Engineer: The target is the hydrolase YdeN from Myxococcota, and the binder is a 64-residue minibinder.

Target sequence: MTRSLVMVPRWAGSPDTDFHPWLTAKLRTPPPLFDDVRTLAMPTPGAPTIDGWVSTLAAEVGPVPAPSTVLLGHSVGCQAVMRYLSALPPGHTVEGAVFVAGWFEVDTPWDTLRPWLDTPMDFERIRAALRRCVVVLSDSDPFTSDFRRNTRLFEERLGAEVRLIPGGRHFNNPQEPAVLAALQECFSASR

Starting binder: MEEYKKIMEEVLKEKGLEKSIEMFSPQTIKELVELMKKIAKEKGFKTFEELREWLLDNADILVP

Predicted structure:
């Protein structure tokens, strides 16, 4: 069975920003957990739109994903992943998702961010599409300072396993060991 | 506007986040400038250097 990891970056992110180059290299070191590891280049990364990012993800993963697919989102990329999952036909699942620095609420909502905050999501559909939901959060993220509430929302809405990382901030560093650890610990080798 | 944009670019470059600047839309730049003005007012900063020093310790707020 082919297991793919598909990653959606943050606002103004790309395959070349943050932890993506390092993480991809680490995951390609034998024995590999995934047969394919990709971070997507999203349209208009400095002005992300729901339709643009969800349709790009759907084009890469398919309107019906392989059940062994694992999805990772970073910040607004988590929103894109959740919205893709909520649009799946009933009964279709992915192996899991890892949400890095995800949110439902933010400290300072921008005008360009408002559609992501104001457009409802069907949490039951998202939860039903995931065989595993792992969330990597920080107690020091300046974008979502109420980390206890953020943790509670992910647990209540998605049944998520939340990993709270002391001092983790927004996970913008070139190496993010907690992200690698979540993938390694939650998704066993299938080959 | 010009001085805030300059500080934003310098901070992001110093923190290794300069690739994101290339991706910012004009609307994003306006929103970031307004955020920096709000921070300066709330913190009571009297100089651009005070703002710059604070942002160097908090640069990820510019790339959510």
């Amino acid at each position: 069975m082919t297991r793919s990891l598909v990653m959606v970056p943050r606002w103004a992110g790309s395959p070349d920003t943050d932890f993506h180059p390092w993480l991809t290299a680490k995951l390609r070191t034998p024995p590999p957990l995934f047969d394919d590891v990709r971070t997507l280049a999203m349209p208009t990364p400095g002005a992300p739109t729901i339709d643009g990012w969800v349709s790009t993800l759907a084009a890469e993963v398919g309107p019906v994903p392989a059940p062994s697919t694992v999805l990772l989102g970073h910040s607004v990329g988590c929103q894109a992943v959740m919205r893709y999952l909520s649009a799946l036909p009933p009964g279709h699942t992915v192996e899991g998702a890892v949400f890095v620095a995800g949110w439902f609420e933010v400290d300072t909502p921008w005008d360009t961010l408002r559609p992501w905050l104001d457009t409802p999501m069907d949490f039951e559909r998202i939860r039903a599409a995931l065989r595993r939901c792992v969330v990597v959060l920080s107690d020091s993220d300046p974008f979502t300072s109420d980390f206890r509430r953020n943790t509670r929302l992910f647990e209540e809405r998605l049944g998520a396993e939340v990993r709270l990382i002391p001092g983790g901030r927004h996970f913008n560093n070139p190496q993010e060991p907690a992200v690698l650890a979540a993938l390694q610990e939650c998704f066993s080798a299938s080959r | 506007m010009e001085e805030y944009k300059k500080i934003m670019e310098e901070v992001l470059k110093e923190k290794g986040l300069e690739k994101s600047i290339e991706m910012f839309s004009p609307q994003t730049i306006k929103e970031l400038v307004e955020l920096m003005k709000k921070i300066a007012k709330e913190k009571g900063f009297k100089t651009f250097e005070e703002l710059r020093e604070w942002l160097l310790d908090n640069a990820d707020i510019l790339v959510p």

What does the site look like?

Analyst: It is mostly loops. The target offers nonpolar surface at Trp11, Ala12, Trp103, Trp110, Leu113, Pro142 and Phe143, alongside polar residues such as Arg10, Ser75, Arg169 and His170. Every structure and binding effect we discuss is a computed prediction, not a measurement.

Engineer: The starting binder is our working design. What happens with F24Y and E53A?

Analyst: Binder Phe24, in a loop, rests on target Ala12, while Glu53 in helix 3 has no steady partner. Predicted affinity is about unchanged, so neither substitution is kept. Tyr24 still meets Ala12, and Ala53 stays clear of the target.

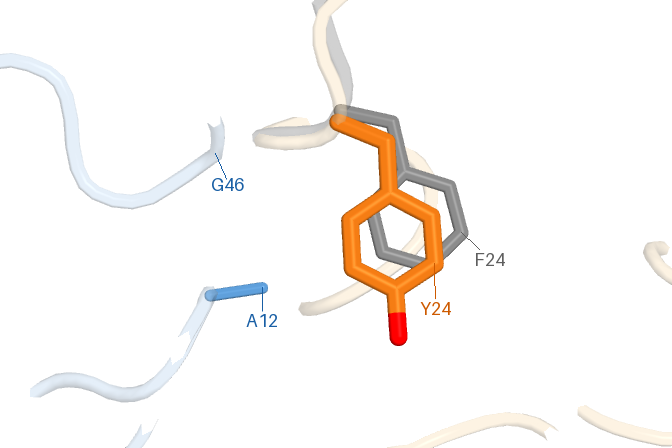
F24Y near target Ala12 and Gly46, with the old side chain gray, the new one orange and target residues blue. These views use one predicted model apiece and draw its polar contacts as dashes; the text goes by what most predictions agree on, which may be fewer bonds.

Engineer: How about N58L with P64E?

Analyst: Binder Asn58 in helix 3 grazes target Arg169, and the terminal Pro64 lies against target Trp110 and Phe143. Computed binding goes down sharply, and the mutant has no reliable placement. A charge beside those aromatic rings may be costly, but either substitution could be responsible.

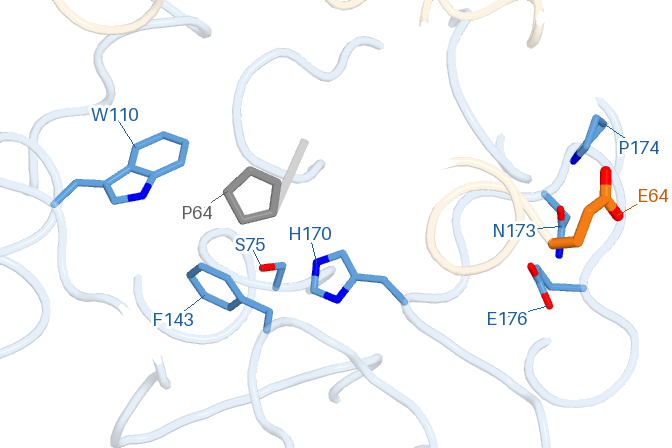
P64E laid onto the earlier design's pose, near target Ser75, Trp110, Phe143 and His170.

Engineer: And T28L?

Analyst: Thr28, in the binder's helix 2, hydrogen-bonds to the backbone of target Gly46. The substitution is expected to hurt, and the pose becomes uncertain. Leucine has no hydroxyl to make that bond, which may matter in this particular working design.

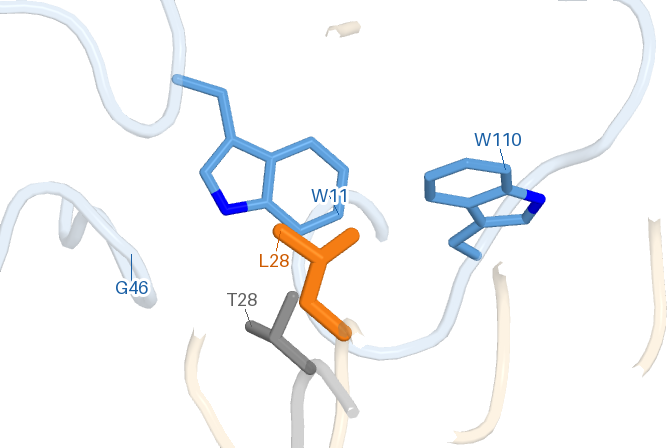
T28L beside target Trp11, Gly46 and Trp110.

Engineer: What does E18V do?

Analyst: The binder's loop residue Glu18 makes no lasting contact. Predicted affinity increases, and this mutant becomes the working design. Val18 only brushes target Ala12, but binder Leu17 gains a backbone hydrogen bond to target Arg10 and packing against target Asn172. Binder Phe24 reaches target Gly46, while binder Ser20 loses its bonds to Arg10 and Ala12. The benefit probably comes from the loop settling differently.

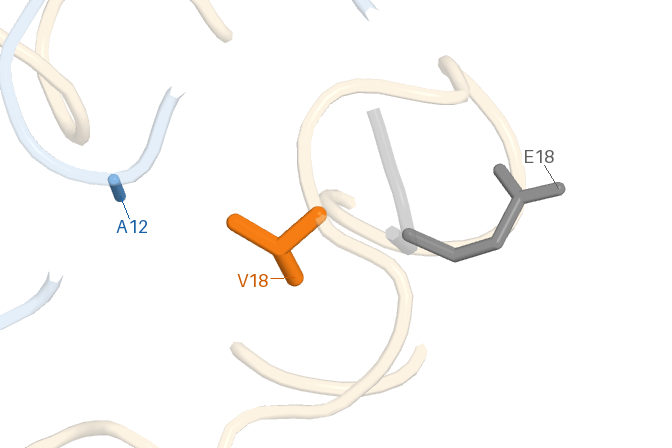
E18V next to target Ala12.

Engineer: What about M23K?

Analyst: Met23, in the same binder loop, lies across target Ala12, Pro45 and Gly46. This mutant is expected to be a weaker binder. Lys23 finds no steady partner, and binder Glu31 loses a hydrogen bond to target Thr112. That small, uncharged patch probably offers a charged side chain little reason to leave water.

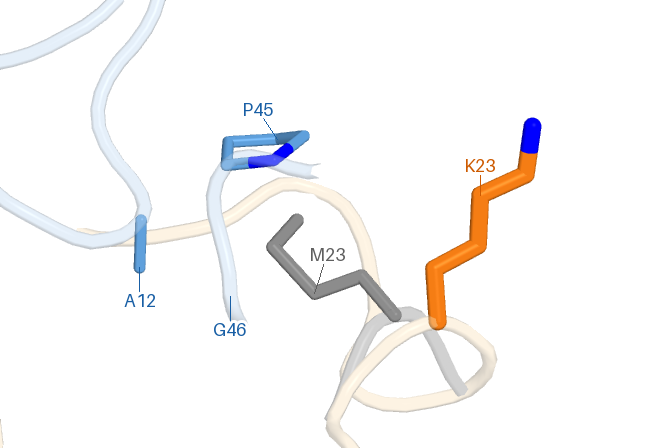
M23K with target Ala12, Pro45 and Gly46.

Engineer: Suppose F24M and V63W come together?

Analyst: Binder Phe24 touches target Trp11, Ala12 and Gly46, and Val63, in the binder's tail, leans on target Arg10. Predicted affinity decreases greatly, with no dependable pose. Tryptophan may be too bulky there, although its effect cannot be separated from losing the ring at 24.

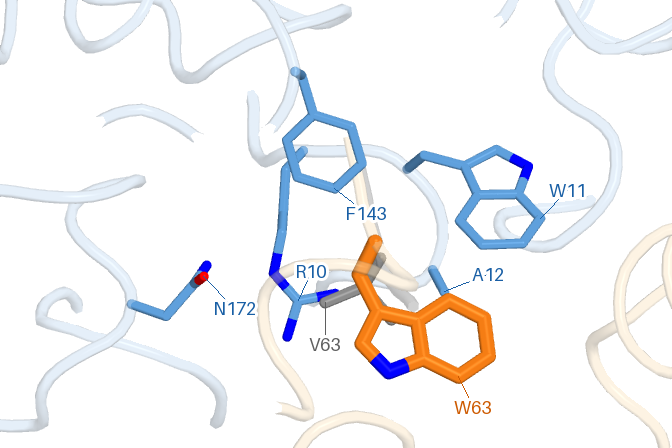
V63W among target Arg10, Trp11, Ala12, Phe143 and Asn172.

Engineer: How does P64I fare?

Analyst: Binder Pro64 now sits against target Trp11, Trp110, Leu113 and Phe143, with its backbone hydrogen-bonded to target Ser75. Computed binding goes up substantially, and P64I joins the working design. Ile64 trades Trp110 for target Trp103, keeps the other contacts and adds a backbone hydrogen bond to target His170. The branched side chain likely fills this hydrophobic pocket better, and removing the proline ring may free the backbone to reach His170.

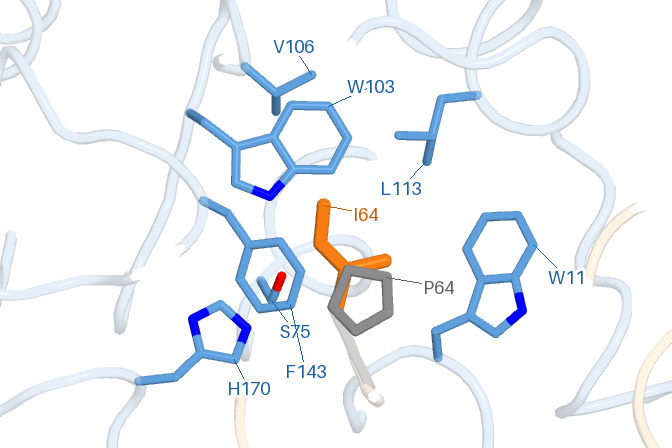
P64I amid target Trp11, Ser75, Trp103, Leu113, Phe143 and His170.

Engineer: What follows from D60T?

Analyst: Asp60, in the binder's helix 3, forms a salt bridge with target Arg169 and also contacts target Pro142 and His170. The substitution is expected to hurt badly. No trustworthy pose emerges, plausibly because neutral threonine cannot replace the charge pairing.

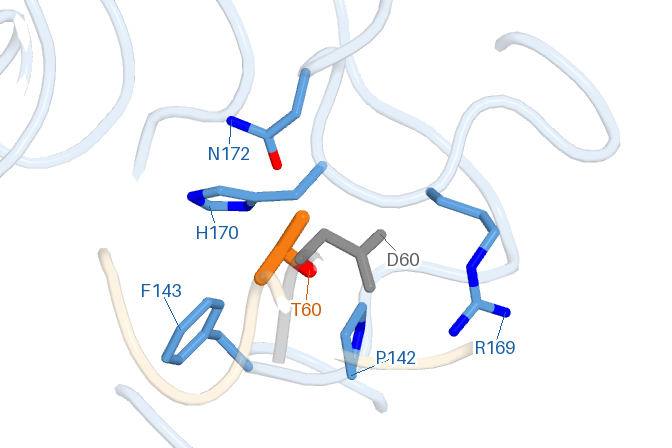
D60T near target Pro142, Arg169 and His170.

Engineer: And F24Y paired with Q27K?

Analyst: Binder Phe24 contacts target Trp11, Ala12 and Gly46, while Gln27 in helix 2 meets target Thr112. Predicted affinity decreases. Tyr24 lets go of Gly46, and Lys27 touches target Asp111 as well as Thr112. Farther away, binder Ile64 loses its hydrogen bond to target His170. These losses may outweigh the added contacts, but this pair alone cannot assign the blame.

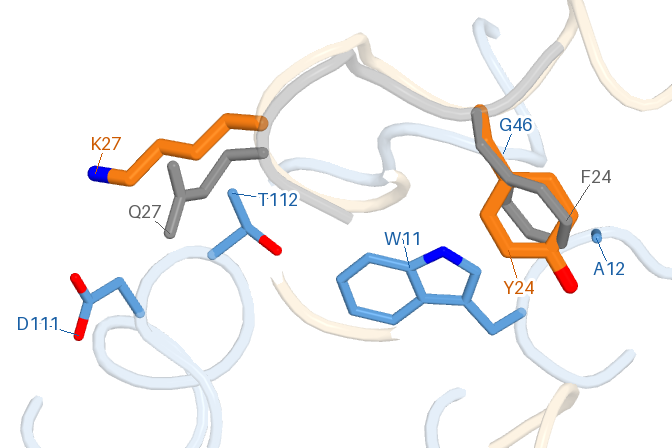
F24Y and Q27K with target Trp11, Ala12, Gly46, Asp111 and Thr112.

Engineer: What is predicted for I61D?

Analyst: Ile61, in the binder's helix 3, rests on target Pro142. Computed binding goes down steeply. Asp61 forms a salt bridge with target Arg169, but the contact with Pro142 disappears, and binder Asp60 loses packing against target Arg169 and His170. A second acid apparently cannot repay the lost nonpolar contact, and it may compete with its neighbor.

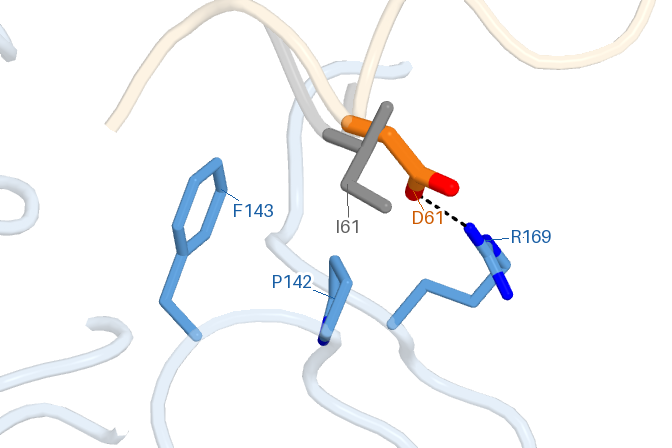
I61D beside target Pro142, Phe143 and Arg169.

Engineer: How about L32V plus D60F?

Analyst: Binder Leu32 in helix 2 presses on target Trp110, and binder Asp60 pairs with target Arg169. The mutant is expected to be a much weaker binder and cannot be placed with confidence. Losing the salt bridge is a likely cause, given D60T, though the shorter valine could contribute.

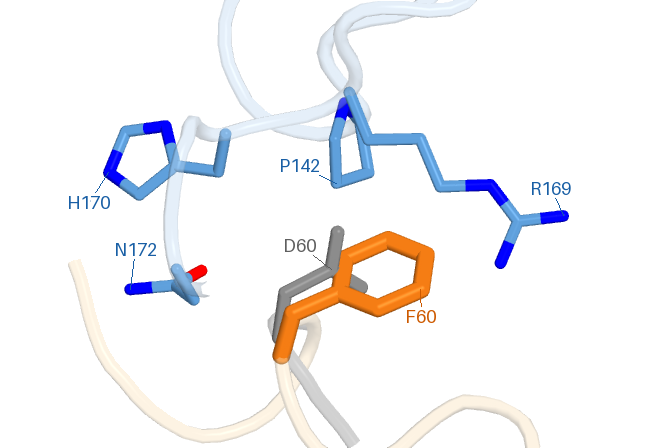
D60F near target Pro142, Arg169, His170 and Asn172.

Engineer: What does F24Y do by itself?

Analyst: Binder Phe24 again starts against target Trp11, Ala12 and Gly46. Here predicted affinity decreases. Tyr24 merely skims Trp11 and Gly46 and leaves Ala12. Tyrosine is tolerated alongside E53A in the starting binder, so the hydroxyl may become awkward only once the ring sits more snugly.

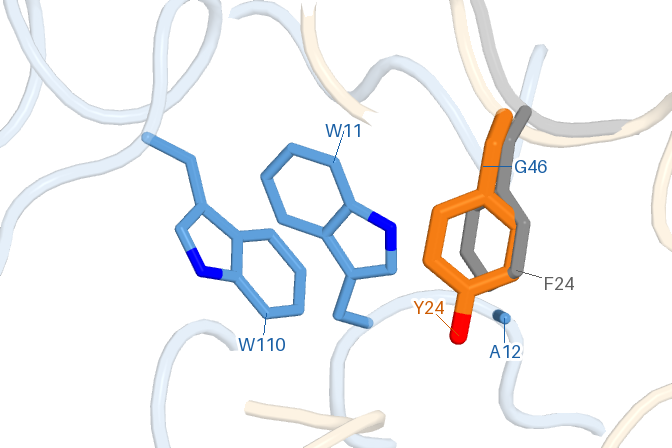
F24Y with target Trp11, Ala12, Gly46 and Trp110.

Engineer: And M23I?

Analyst: Binder Met23 currently covers target Ala12 and Gly46. Computed binding stays about level, and methionine remains. Ile23 touches target Ala12 and Pro45. Taken with M23K, this suggests that nonpolar character matters more here than exact shape.

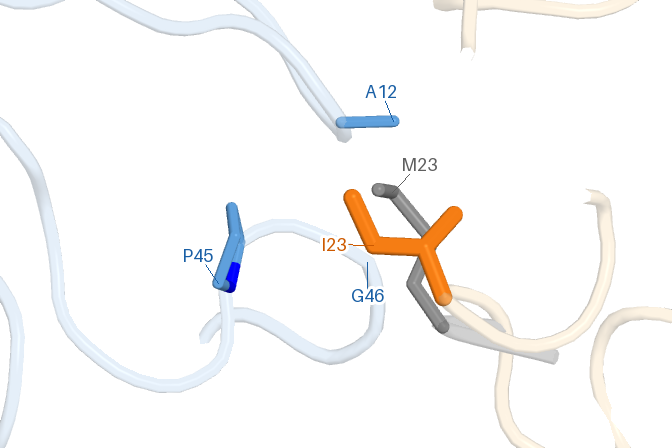
M23I beside target Ala12, Pro45 and Gly46.

Engineer: What happens with V63G?

Analyst: Binder Val63 lies against target Arg10. There is a large decrease in predicted affinity, and no convincing pose. Glycine removes the side chain and adds flexibility, which may unsettle the tail that carries Ile64.

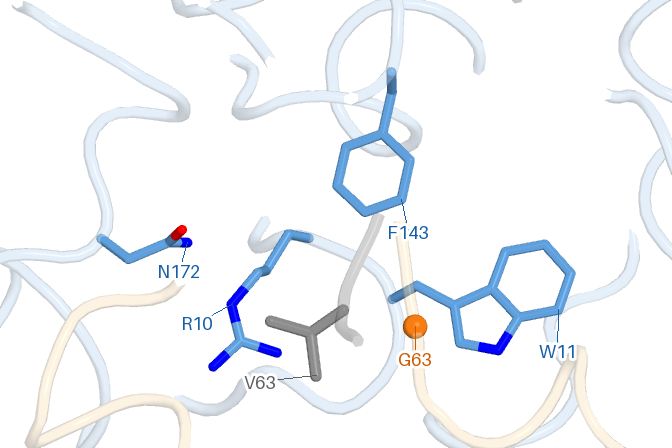
V63G near target Arg10, Trp11, Phe143 and Asn172.

Engineer: How does T28A compare?

Analyst: In the working design, binder Thr28 only grazes target Trp11, Gly46 and Thr112. The substitution is expected to make little difference and is not kept. Ala28 settles against Trp11, as does binder Leu32. The hydroxyl seems dispensable now that its bond to Gly46 is already absent.

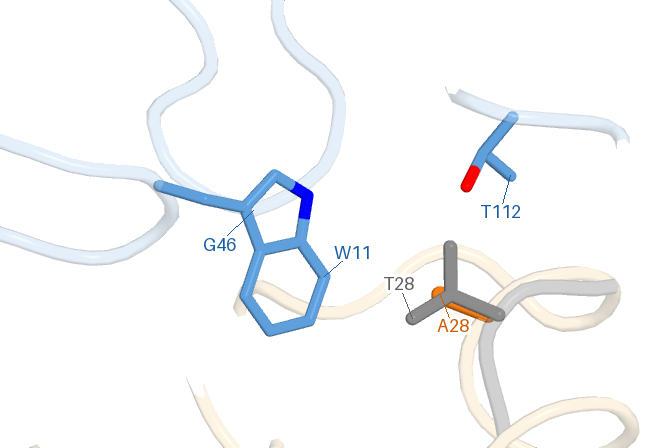
T28A with target Trp11, Gly46 and Thr112.

Engineer: What about T28L together with A40F?

Analyst: Binder Thr28 has those same light contacts, and Ala40, farther along helix 2, has no steady ones. This mutant is expected to be a stronger binder, so both substitutions enter the working design. Leu28 nestles against target Trp11, Trp110 and Thr112, while binder Phe24, Gln27 and Glu31 give up some packing there. Phe40 stays off the target.

Leucine's nonpolar contacts are a plausible explanation, and unlike in the starting binder, it has no hydrogen bond to sacrifice. Still, T28L alone is unfavorable in that earlier setting, so an indirect contribution from Phe40 cannot be excluded.

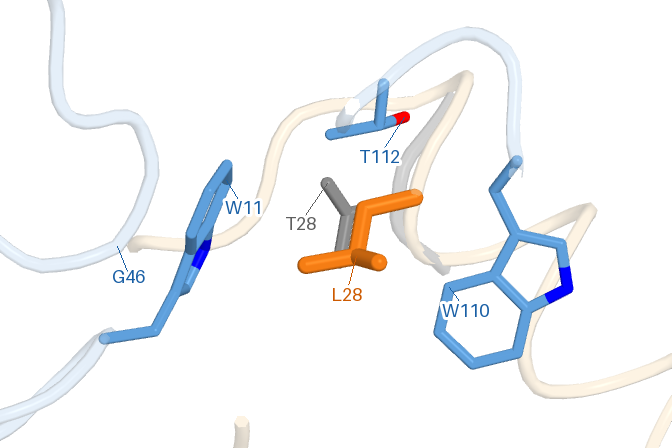
T28L among target Trp11, Gly46, Trp110 and Thr112.

Engineer: And G16R with L17F?

Analyst: In the binder's loop, Gly16 brushes target Thr17, while binder Leu17 touches target Asn172 and bonds through its backbone to target Arg10. Predicted affinity hardly moves, and neither substitution is retained. Arg16 and Phe17 make the same contacts, perhaps because a backbone bond depends little on the side chain.

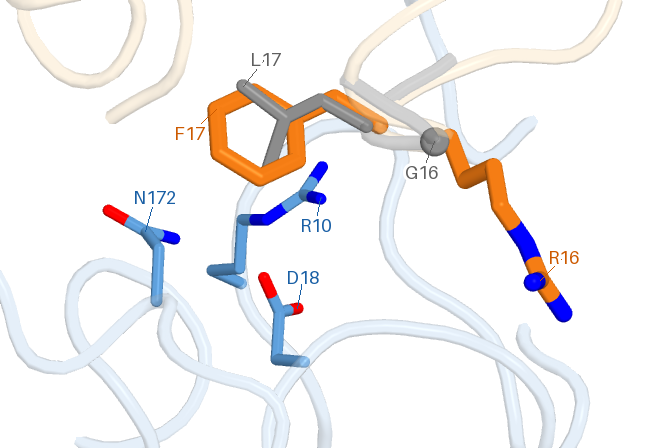
L17F and G16R near target Arg10, Asp18 and Asn172.

Engineer: What does D60S give?

Analyst: Binder Asp60 holds its salt bridge to target Arg169 and rests on target His170. Computed binding goes down by a wide margin. Ser60 keeps the His170 contact but loses the bridge. As with threonine and phenylalanine, the missing negative charge is the likely reason.

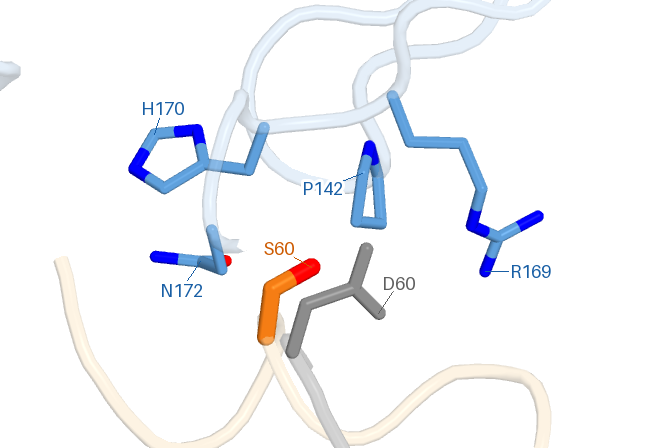
D60S beside target Pro142, Arg169, His170 and Asn172.

Engineer: Which design comes out best overall?

Analyst: The one carrying E18V, T28L, A40F and P64I. Its predicted affinity is far above that of the starting binder, and its interface is modelled with confidence.

Final binder: MEEYKKIMEEVLKEKGLVKSIEMFSPQLIKELVELMKKIFKEKGFKTFEELREWLLDNADILVI

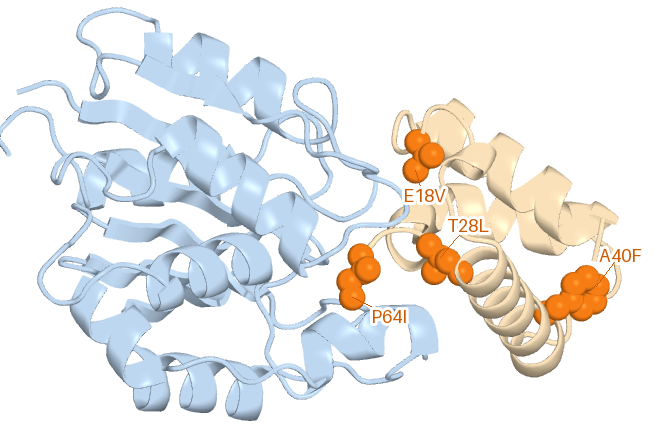
The whole final complex, with the target pale blue, the binder pale orange and side chains that differ from the start as orange spheres.

Engineer: So what does this target want from a binder?

Analyst: The predictions put the most weight on the binder's C-terminal stretch. They favor aspartate at 60 to pair with target Arg169, a nonpolar residue at 61 on target Pro142, and valine at 63 against target Arg10. At 64 they favor isoleucine among target Trp11, Trp103, Leu113 and Phe143, with its backbone bonded to target Ser75 and His170.

In the binder's loop, they favor valine at 18, a nonpolar side chain at 23 and phenylalanine at 24, near target Ala12. In helix 2, the preferred design has Leu28, introduced together with Phe40. It joins Leu32 and Leu35 around target Trp110, while binder Glu31 hydrogen-bonds to target Asp111 and Thr112.

The predictions argue against removing the charge at binder position 60, or placing aspartate at 61, lysine at 23, glycine at 63 or tyrosine at a snugly packed 24. Tryptophan at 63 and glutamate at 64 also look risky, although each appears only alongside another substitution.